Client: My target is MtaR, a bacterial LysR-family regulator of methionine biosynthesis and transport. The site is mostly helical, with a short strand alongside.

The target sequence is: MTLQQLKYAIEVANRGSMNEAAKRLFISQPSLSNAMKDLEEELRITIFERTNKGISLSKEGAEFLAYARQVVEQAELLEARYLNAKPSPQHFSVSTQTMRSR

The starting nanobody is: QVQLVEYGGGSVQAGGYLRLSCVASGSTSGIFEMGWYRQAPGKERELVASIVFDRFTSYADSVKGRFTISRDNAKNTVYLQMNSLKPEDTAVYYCAAKSASPGLREYWGQGTQVTVSS

Co-folded model of the target and the binder:
Amino acid sequence: MTLQQLKYAIEVANRGSMNEAAKRLFISQPSLSNAMKDLEEELRITIFERTNKGISLSKEGAEFLAYARQVVEQAELLEARYLNAKPSPQHFSVSTQTMRSR
Amino acid sequence: QVQLVEYGGGSVQAGGYLRLSCVASGSTSGIFEMGWYRQAPGKERELVASIVFDRFTSYADSVKGRFTISRDNAKNTVYLQMNSLKPEDTAVYYCAAKSASPGLREYWGQGTQVTVSS
């Protein structure tokens, strides 16, 4: 189970469509569908069900996604603090209060 | 802790309409599902409608096409629009919420009476 798989699952849920989620993630729909099948096989649950109106969530899928959102939120907070934060004097001044120019 | 309060119950003639609302308060950030259940005298409580992540709705077969669930996340409020009401819709309607923080928990309102007379 990977953070990428969790982010993919959350995007599918946010869009309610495998196709729309794939567009937003900049990957093909077949790649996204396979990633979701791999995740569901690993967890031994069904998360998404196809319907005539698009996608629905199983009961287990809704619970899983509720946890997955919390995991991804914490991972994004870590990235914002240490990895993805733009170099700025305010970011690096947390420990030293140094406002150095570029 | 989450507290749920239902509004909008009452008495109506068959063919009429009602709109229920449920306001969630307290630690609401972890709520991922809200819904309506009902219990008629002598019957088990049954799911009427639910909404997950403001998108994924589910309805009991007996209310499909007549009832609509919606949610306003900004107000932590879920609504049930009940059209074409029938005497068999008479029940106590309960709001329910599921939260994942911390861990899975279910919360229930006190219920509101809906009475549909022929």

Consultant: All structures and outcomes here are computed predictions, untested by experiment. Numbering runs sequentially along each chain, without an antibody scheme. Each candidate changes the parent, meaning the best binder so far.

Client: Ser29 in the binder's CDR1 has no steady target contact. Could Ser29Gln cost some grip?

Consultant: No, the predicted grip stays about the same. Glutamine finds no steady partner either, and the parent stays.

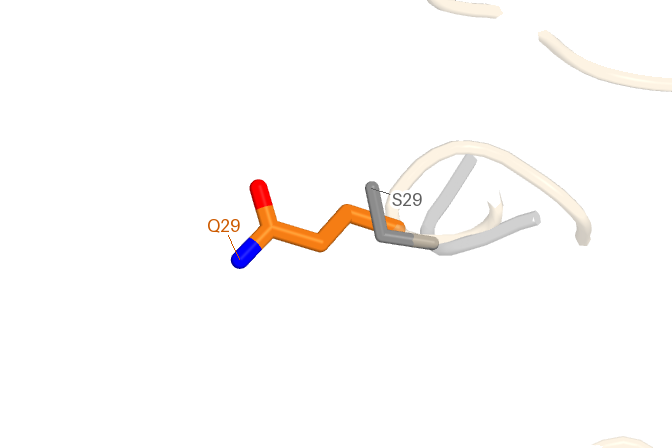
Ser29Gln, with the old side chain gray and the new orange; target residues, otherwise blue, are too distant to draw. Dashes in these pictures mark polar contacts in a single prediction; only those that persist from model to model count as bonds in the text.

Client: Suppose I introduce Phe32Pro, Arg55Tyr, Phe56Leu and Ser101Arg. Phe32 rests on target Ala62, Glu63 and Ala66, Arg55 hydrogen-bonds to the target backbone at Asn14 and Arg15, Phe56 covers target Ala13, Ser56 and Leu57, and Ser101 grazes target Gln70. What happens?

Consultant: Predicted binding decreases sharply, with no reliable placement on the target. Removing two packed rings may be responsible, though no change is isolated.

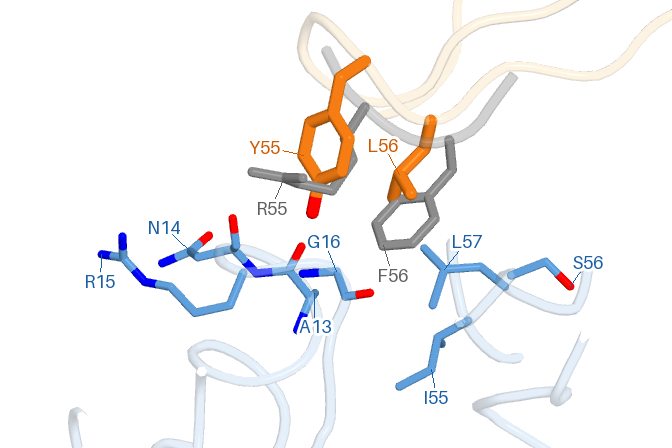
Arg55Tyr and Phe56Leu overlaid on the parent's pose, near target Ala13, Asn14, Arg15 and Leu57.

Client: With those same contacts in place, tell me whether Ser29Gln, Phe32Tyr, Phe56Tyr and Ser101Arg affect binding.

Consultant: They seem to: predicted binding improves, and this becomes the parent. Both tyrosines keep the ring packing, and Tyr56 adds a hydrogen bond to the backbone of target Ala13. Arg101 hydrogen-bonds to target Gln70 and forms a salt bridge with target Glu73, although binder Arg55 loses its packing. The added polar bonds probably help, but their shares are unknown.

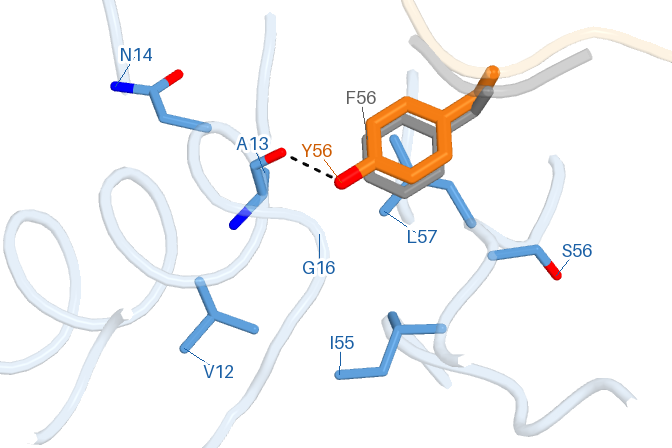
Phe56Tyr beside target Ala13, Ser56 and Leu57.

Client: Quick check on reverting those interface residues with Tyr32Phe, Tyr56Phe and Arg101Ser, plus Lys98Arg, where the lysine sits near the similarly charged target Lys59: gain, loss, or wash?

Consultant: A predicted loss, so the parent stays. The bonds to target Ala13, Gln70 and Glu73 from the reverted side chains disappear. Arg98 pairs with target Glu63 but remains beside target Lys59, and apparently does not compensate.

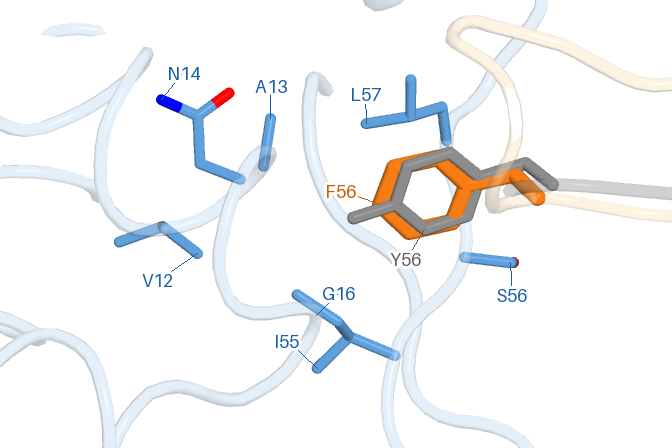
Tyr56Phe beside target Ala13, Ser56 and Leu57.

Client: Binder Phe53 lies against target Leu57, Leu65, Ala66 and Arg69. Could Phe53Leu cost grip, together with Tyr32Arg on the helix, Arg55Gly at target Asn14, and Arg101Tyr at target Gln70 and Glu73?

Consultant: Yes, the predicted grip loosens greatly, and no dependable pose emerges. Losing two rings, a backbone bond and a salt bridge together is probably too much.

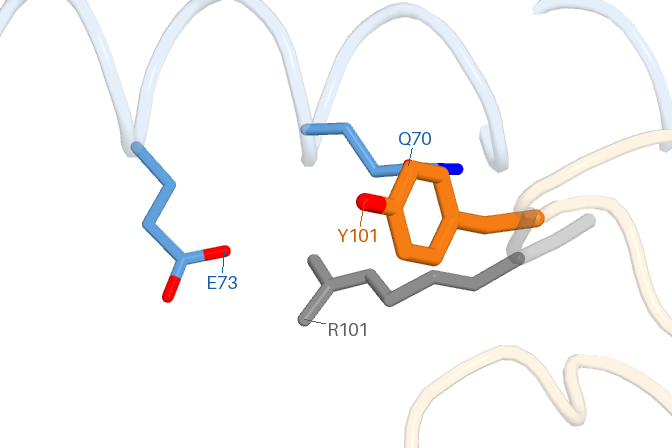
Arg101Tyr overlaid on the parent's pose, near target Gln70 and Glu73.

Client: Say I introduce Tyr32Asp, Phe53Glu and Tyr56Arg at the three packed rings, plus Gly103Pro, where glycine brushes target Tyr67. What happens to binding?

Consultant: It is predicted to fall steeply, leaving the binder's position uncertain. Charged groups are costly to bury, so they likely suit this largely nonpolar patch poorly.

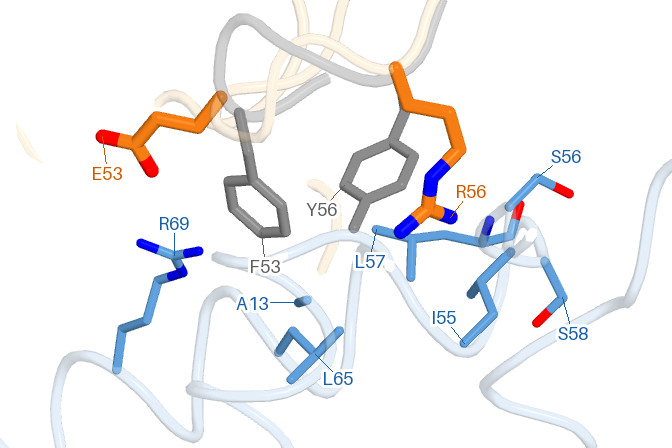
Tyr56Arg and Phe53Glu overlaid on the parent's pose, near target Ala13, Leu57, Leu65 and Arg69.

Client: Gly30 in CDR1 makes no lasting target contact. Tell me whether Gly30Leu affects binding.

Consultant: It seems to: modelled binding improves, making this the parent. Leu30 settles against target Ala66 and Tyr67, plausibly covering nonpolar helix surface that glycine cannot reach. Its surroundings adjust too: binder Gln29 reaches target Gln70 and binder Phe53 gains target Ala62, while binder Tyr32 and Ala100 leave target Ala66. Binder Lys98 also no longer sits near target Lys59.

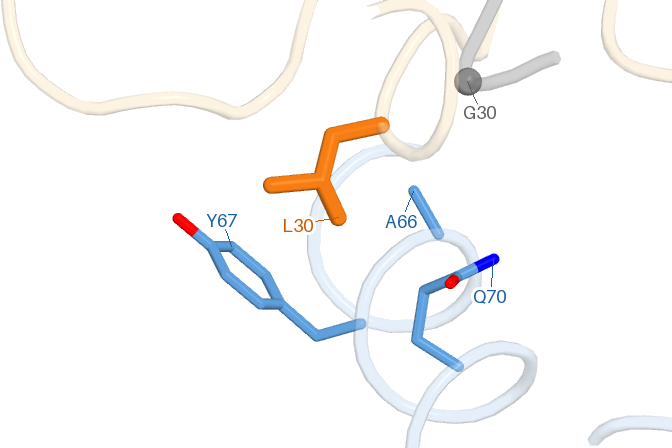
Gly30Leu beside target Ala66, Tyr67 and Gln70.

Client: In this parent, Arg101 only skims target Tyr67, while Asp54, Ser99 and Leu104 lack steady target contacts. Asp54Glu, Ser99Thr, Arg101Ser and Leu104Thr: gain, loss, or wash?

Consultant: A predicted gain, and all four carry forward. Glu54 forms a salt bridge with target Arg69, perhaps because it reaches one carbon farther than aspartate. Neither threonine engages the target, and Ser101 still just skims it. The bridge is a plausible cause, though not isolated, and Arg101 has little left to lose here.

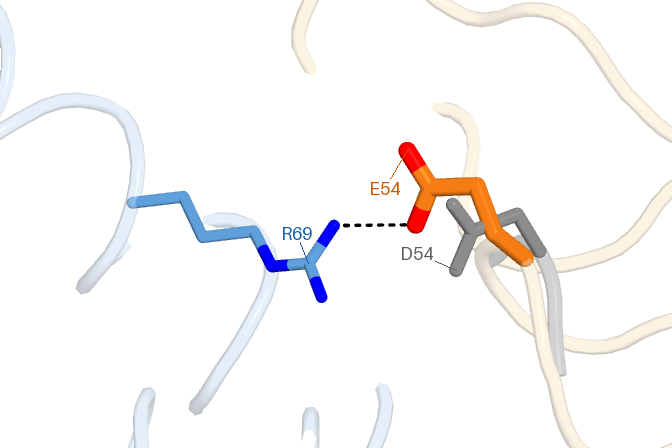
Asp54Glu beside target Arg69.

Client: Could Leu30Ile, Tyr32Phe, Phe53Leu and Glu54Gln cost grip? The first three positions pack along the target helix, and the last holds that bridge.

Consultant: Yes, the computed grip loosens greatly, with no trustworthy pose. The changes look conservative, but glutamine lacks the charge, leucine lacks the ring and isoleucine branches differently, which together may spoil the fit.

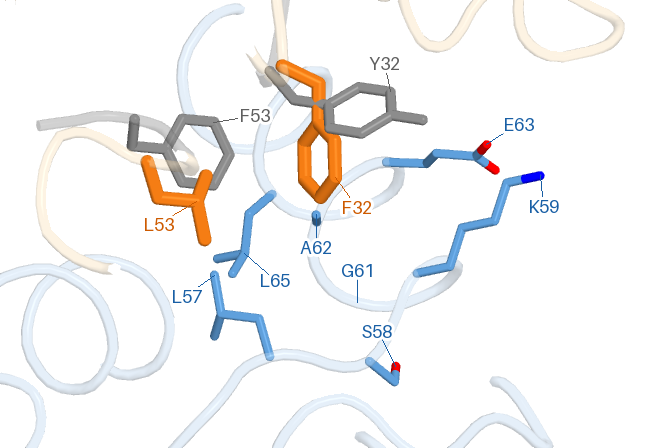
Phe53Leu and Tyr32Phe overlaid on the parent's pose, near target Leu57, Ala62, Glu63 and Leu65.

Client: What happens with Leu30Gly, Tyr32Phe, Tyr56Phe and Thr104Pro? Leu30 covers target Ala66 and Tyr67, Tyr32 meets target Ala62 and Glu63, Tyr56 bonds to target Ala13, and Thr104 has no steady partner.

Consultant: Predicted binding decreases sharply, so the parent stays. Both phenylalanines still pack, but Gly30 hardly reaches the helix, the bond to target Ala13 goes, and binder Glu54 loses its bridge. Pro104 stays unengaged. This suggests the contacts around the rings matter considerably.

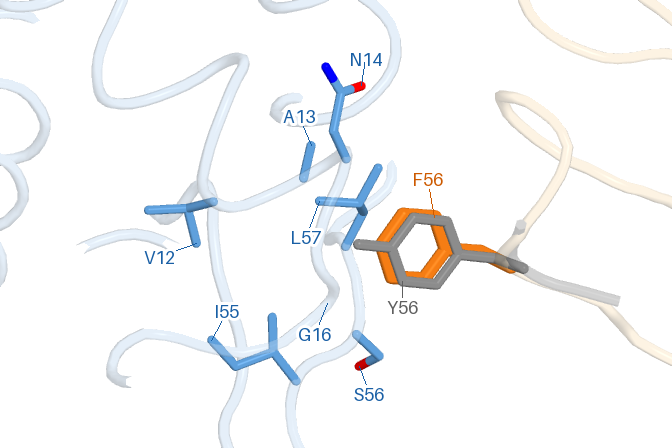
Tyr56Phe among target Val12, Ala13, Ser56 and Leu57.

Client: Tell me whether Phe53Ile, Arg55Trp, Tyr56Ile and Ser101Val affect binding. Both old rings touch target Leu57, Arg55 now lies against target Arg15 and Gly16, and Ser101 grazes target Tyr67.

Consultant: They seem to: predicted binding weakens greatly, and no convincing placement remains. Isoleucine probably cannot reproduce the broad ring faces, and tryptophan may not replace arginine's flexible reach to the target backbone.

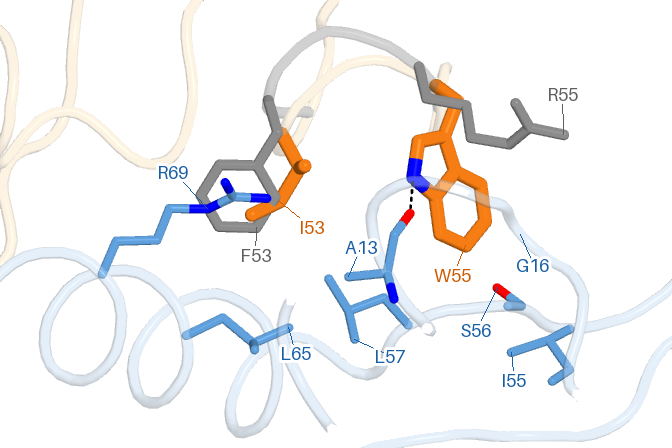
Phe53Ile and Arg55Trp near target Gly16, Leu57, Leu65 and Arg69.

Client: Quick check on Leu30Tyr and Tyr32Lys at the helix contacts, Glu54Met at the bridge to target Arg69, and Tyr56Leu at target Ala13: gain, loss, or wash?

Consultant: A large predicted loss, without a reliable pose. Methionine cannot form the bridge, nor leucine the side-chain hydrogen bond, which may contribute. Tyr30 cannot be judged separately.

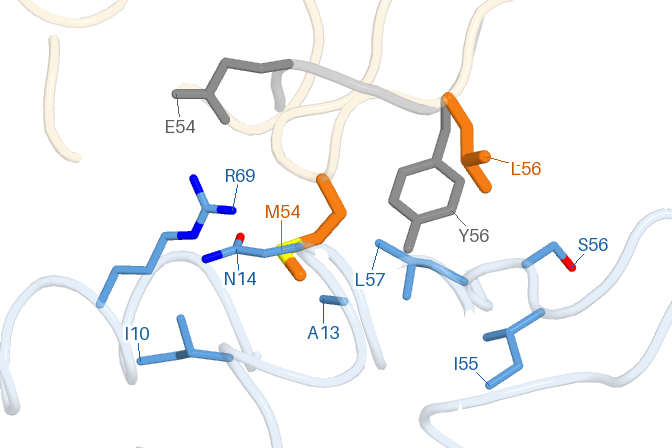
Tyr56Leu and Glu54Met overlaid on the parent's pose, near target Ala13, Leu57 and Arg69.

Client: Could Tyr32Trp, Arg55Gln, Tyr56Val and Pro102Trp cost grip? Tyr32 rests on target Ala62 and Glu63, Arg55 and Tyr56 bond to the target backbone, and Pro102 brushes target Tyr67.

Consultant: Yes, the expected grip is far looser, and the placement is unresolved. Valine probably leaves the tyrosine's space underfilled, while the tryptophans may crowd the helix.

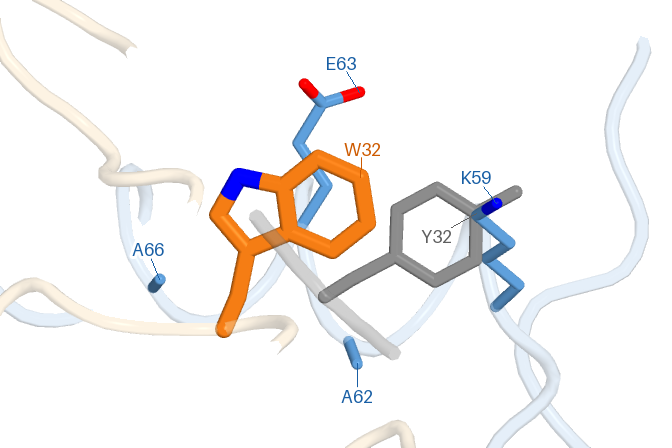
Tyr32Trp beside target Lys59, Ala62, Glu63 and Ala66.

Client: Suppose I introduce Gln29Ser, Tyr32Phe, Tyr56Leu and Ser101Thr. Gln29 leans on target Gln70, the tyrosines sit as before, and Ser101 is marginal. What happens?

Consultant: Predicted binding drops steeply, with no dependable pose. Ser29 and Phe32 both permit a pose in the starting binder, so suspicion falls on Leu56, which lacks both ring and hydroxyl. That remains an inference.

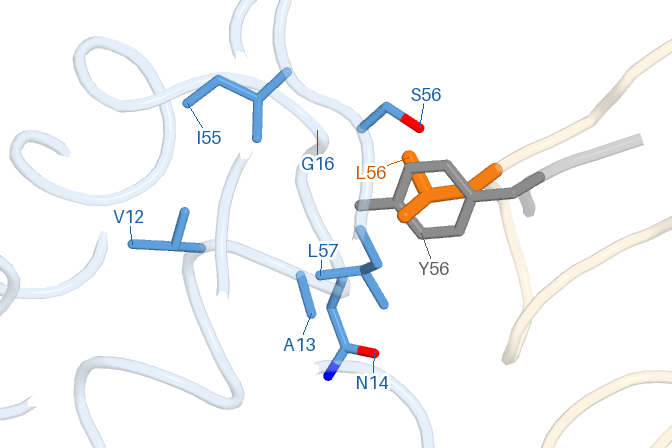
Tyr56Leu beside target Ala13, Ser56 and Leu57.

Client: Binder Phe53 nestles among target Leu57, Ala62, Leu65, Ala66 and Arg69. Tell me whether Phe53Gly alone affects binding.

Consultant: It seems to: modelled binding weakens greatly, and the binder cannot be placed reliably. This single change points to Phe53 as an anchor, probably filling the nonpolar space between strand and helix. Glycine may also make CDR2 floppier.

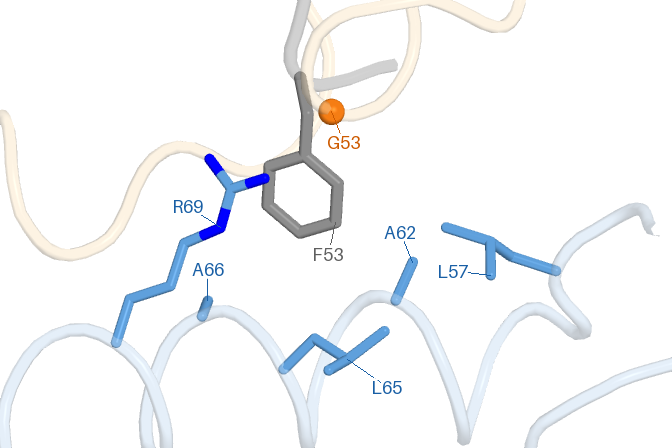
Phe53Gly overlaid on the parent's pose, among target Leu57, Ala62, Leu65, Ala66 and Arg69.

Client: Tyr32Ser, Phe53Tyr and Tyr56Phe at the packed rings, with Pro102Ser at the light contact to target Tyr67: gain, loss, or wash?

Consultant: A large predicted loss, again with no credible pose. Serine removes a ring, Phe56 lacks the bonding hydroxyl, and Tyr53 may push a hydroxyl into nonpolar surroundings. Any of these could contribute.

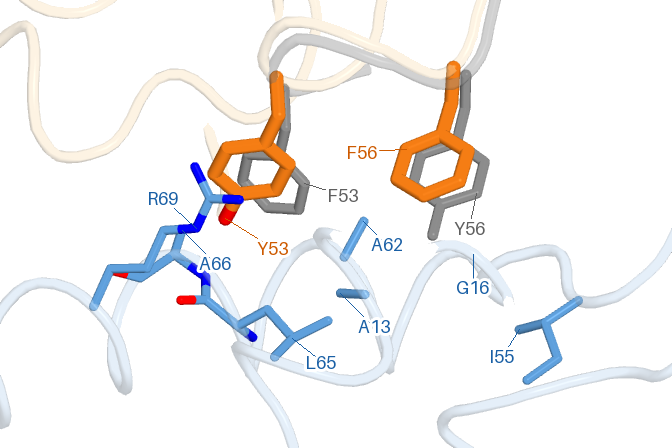
Phe53Tyr and Tyr56Phe overlaid on the parent's pose, near target Ala13, Ala62, Leu65 and Arg69.

Client: Which candidate is best overall?

Consultant: The current parent, carrying Ser29Gln, Gly30Leu, Phe32Tyr, Asp54Glu, Phe56Tyr, Ser99Thr and Leu104Thr, with position 101 back at serine. It is predicted to bind far better than the start, with moderate confidence in its interface.

Its sequence is: QVQLVEYGGGSVQAGGYLRLSCVASGSTQLIYEMGWYRQAPGKERELVASIVFERYTSYADSVKGRFTISRDNAKNTVYLQMNSLKPEDTAVYYCAAKTASPGTREYWGQGTQVTVSS

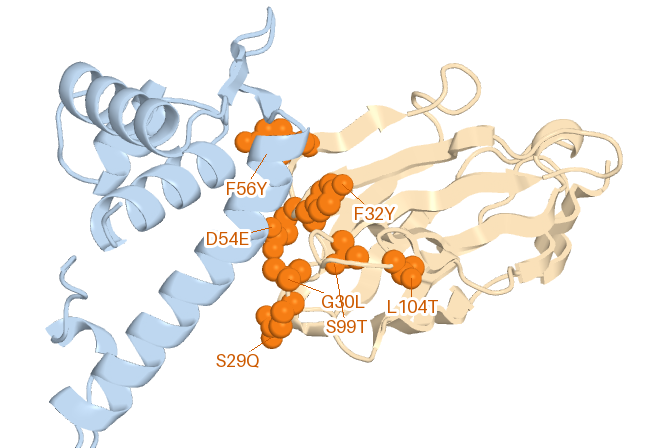
The whole final complex, with the target pale blue, the binder pale orange and side chains that differ from the start as orange spheres.

Client: So what does this target want from a binder?

Consultant: The predictions favor a nonpolar core edged with polar bonds. The clearest evidence, from single changes, supports binder Phe53 between target Leu57 and the helix, and binder Leu30 against target Ala66 and Tyr67.

Grouped changes suggest tyrosine at binder position 56, for packing plus a bond to target Ala13, and tyrosine or phenylalanine at 32, against target Ala62 and Glu63. They also favor glutamate at 54 opposite target Arg69, and arginine at 55 reaching the target backbone near Arg15. In CDR3, Ala100 meets target Glu63 and Tyr67, and Arg105 pairs with target Glu63, though no candidate varies either.

The predictions disfavor stripping the ring from position 53 and, less certainly, putting small, aliphatic or charged residues at any of the three aromatic positions. Even mild-looking changes fare poorly when several disturb this core at once.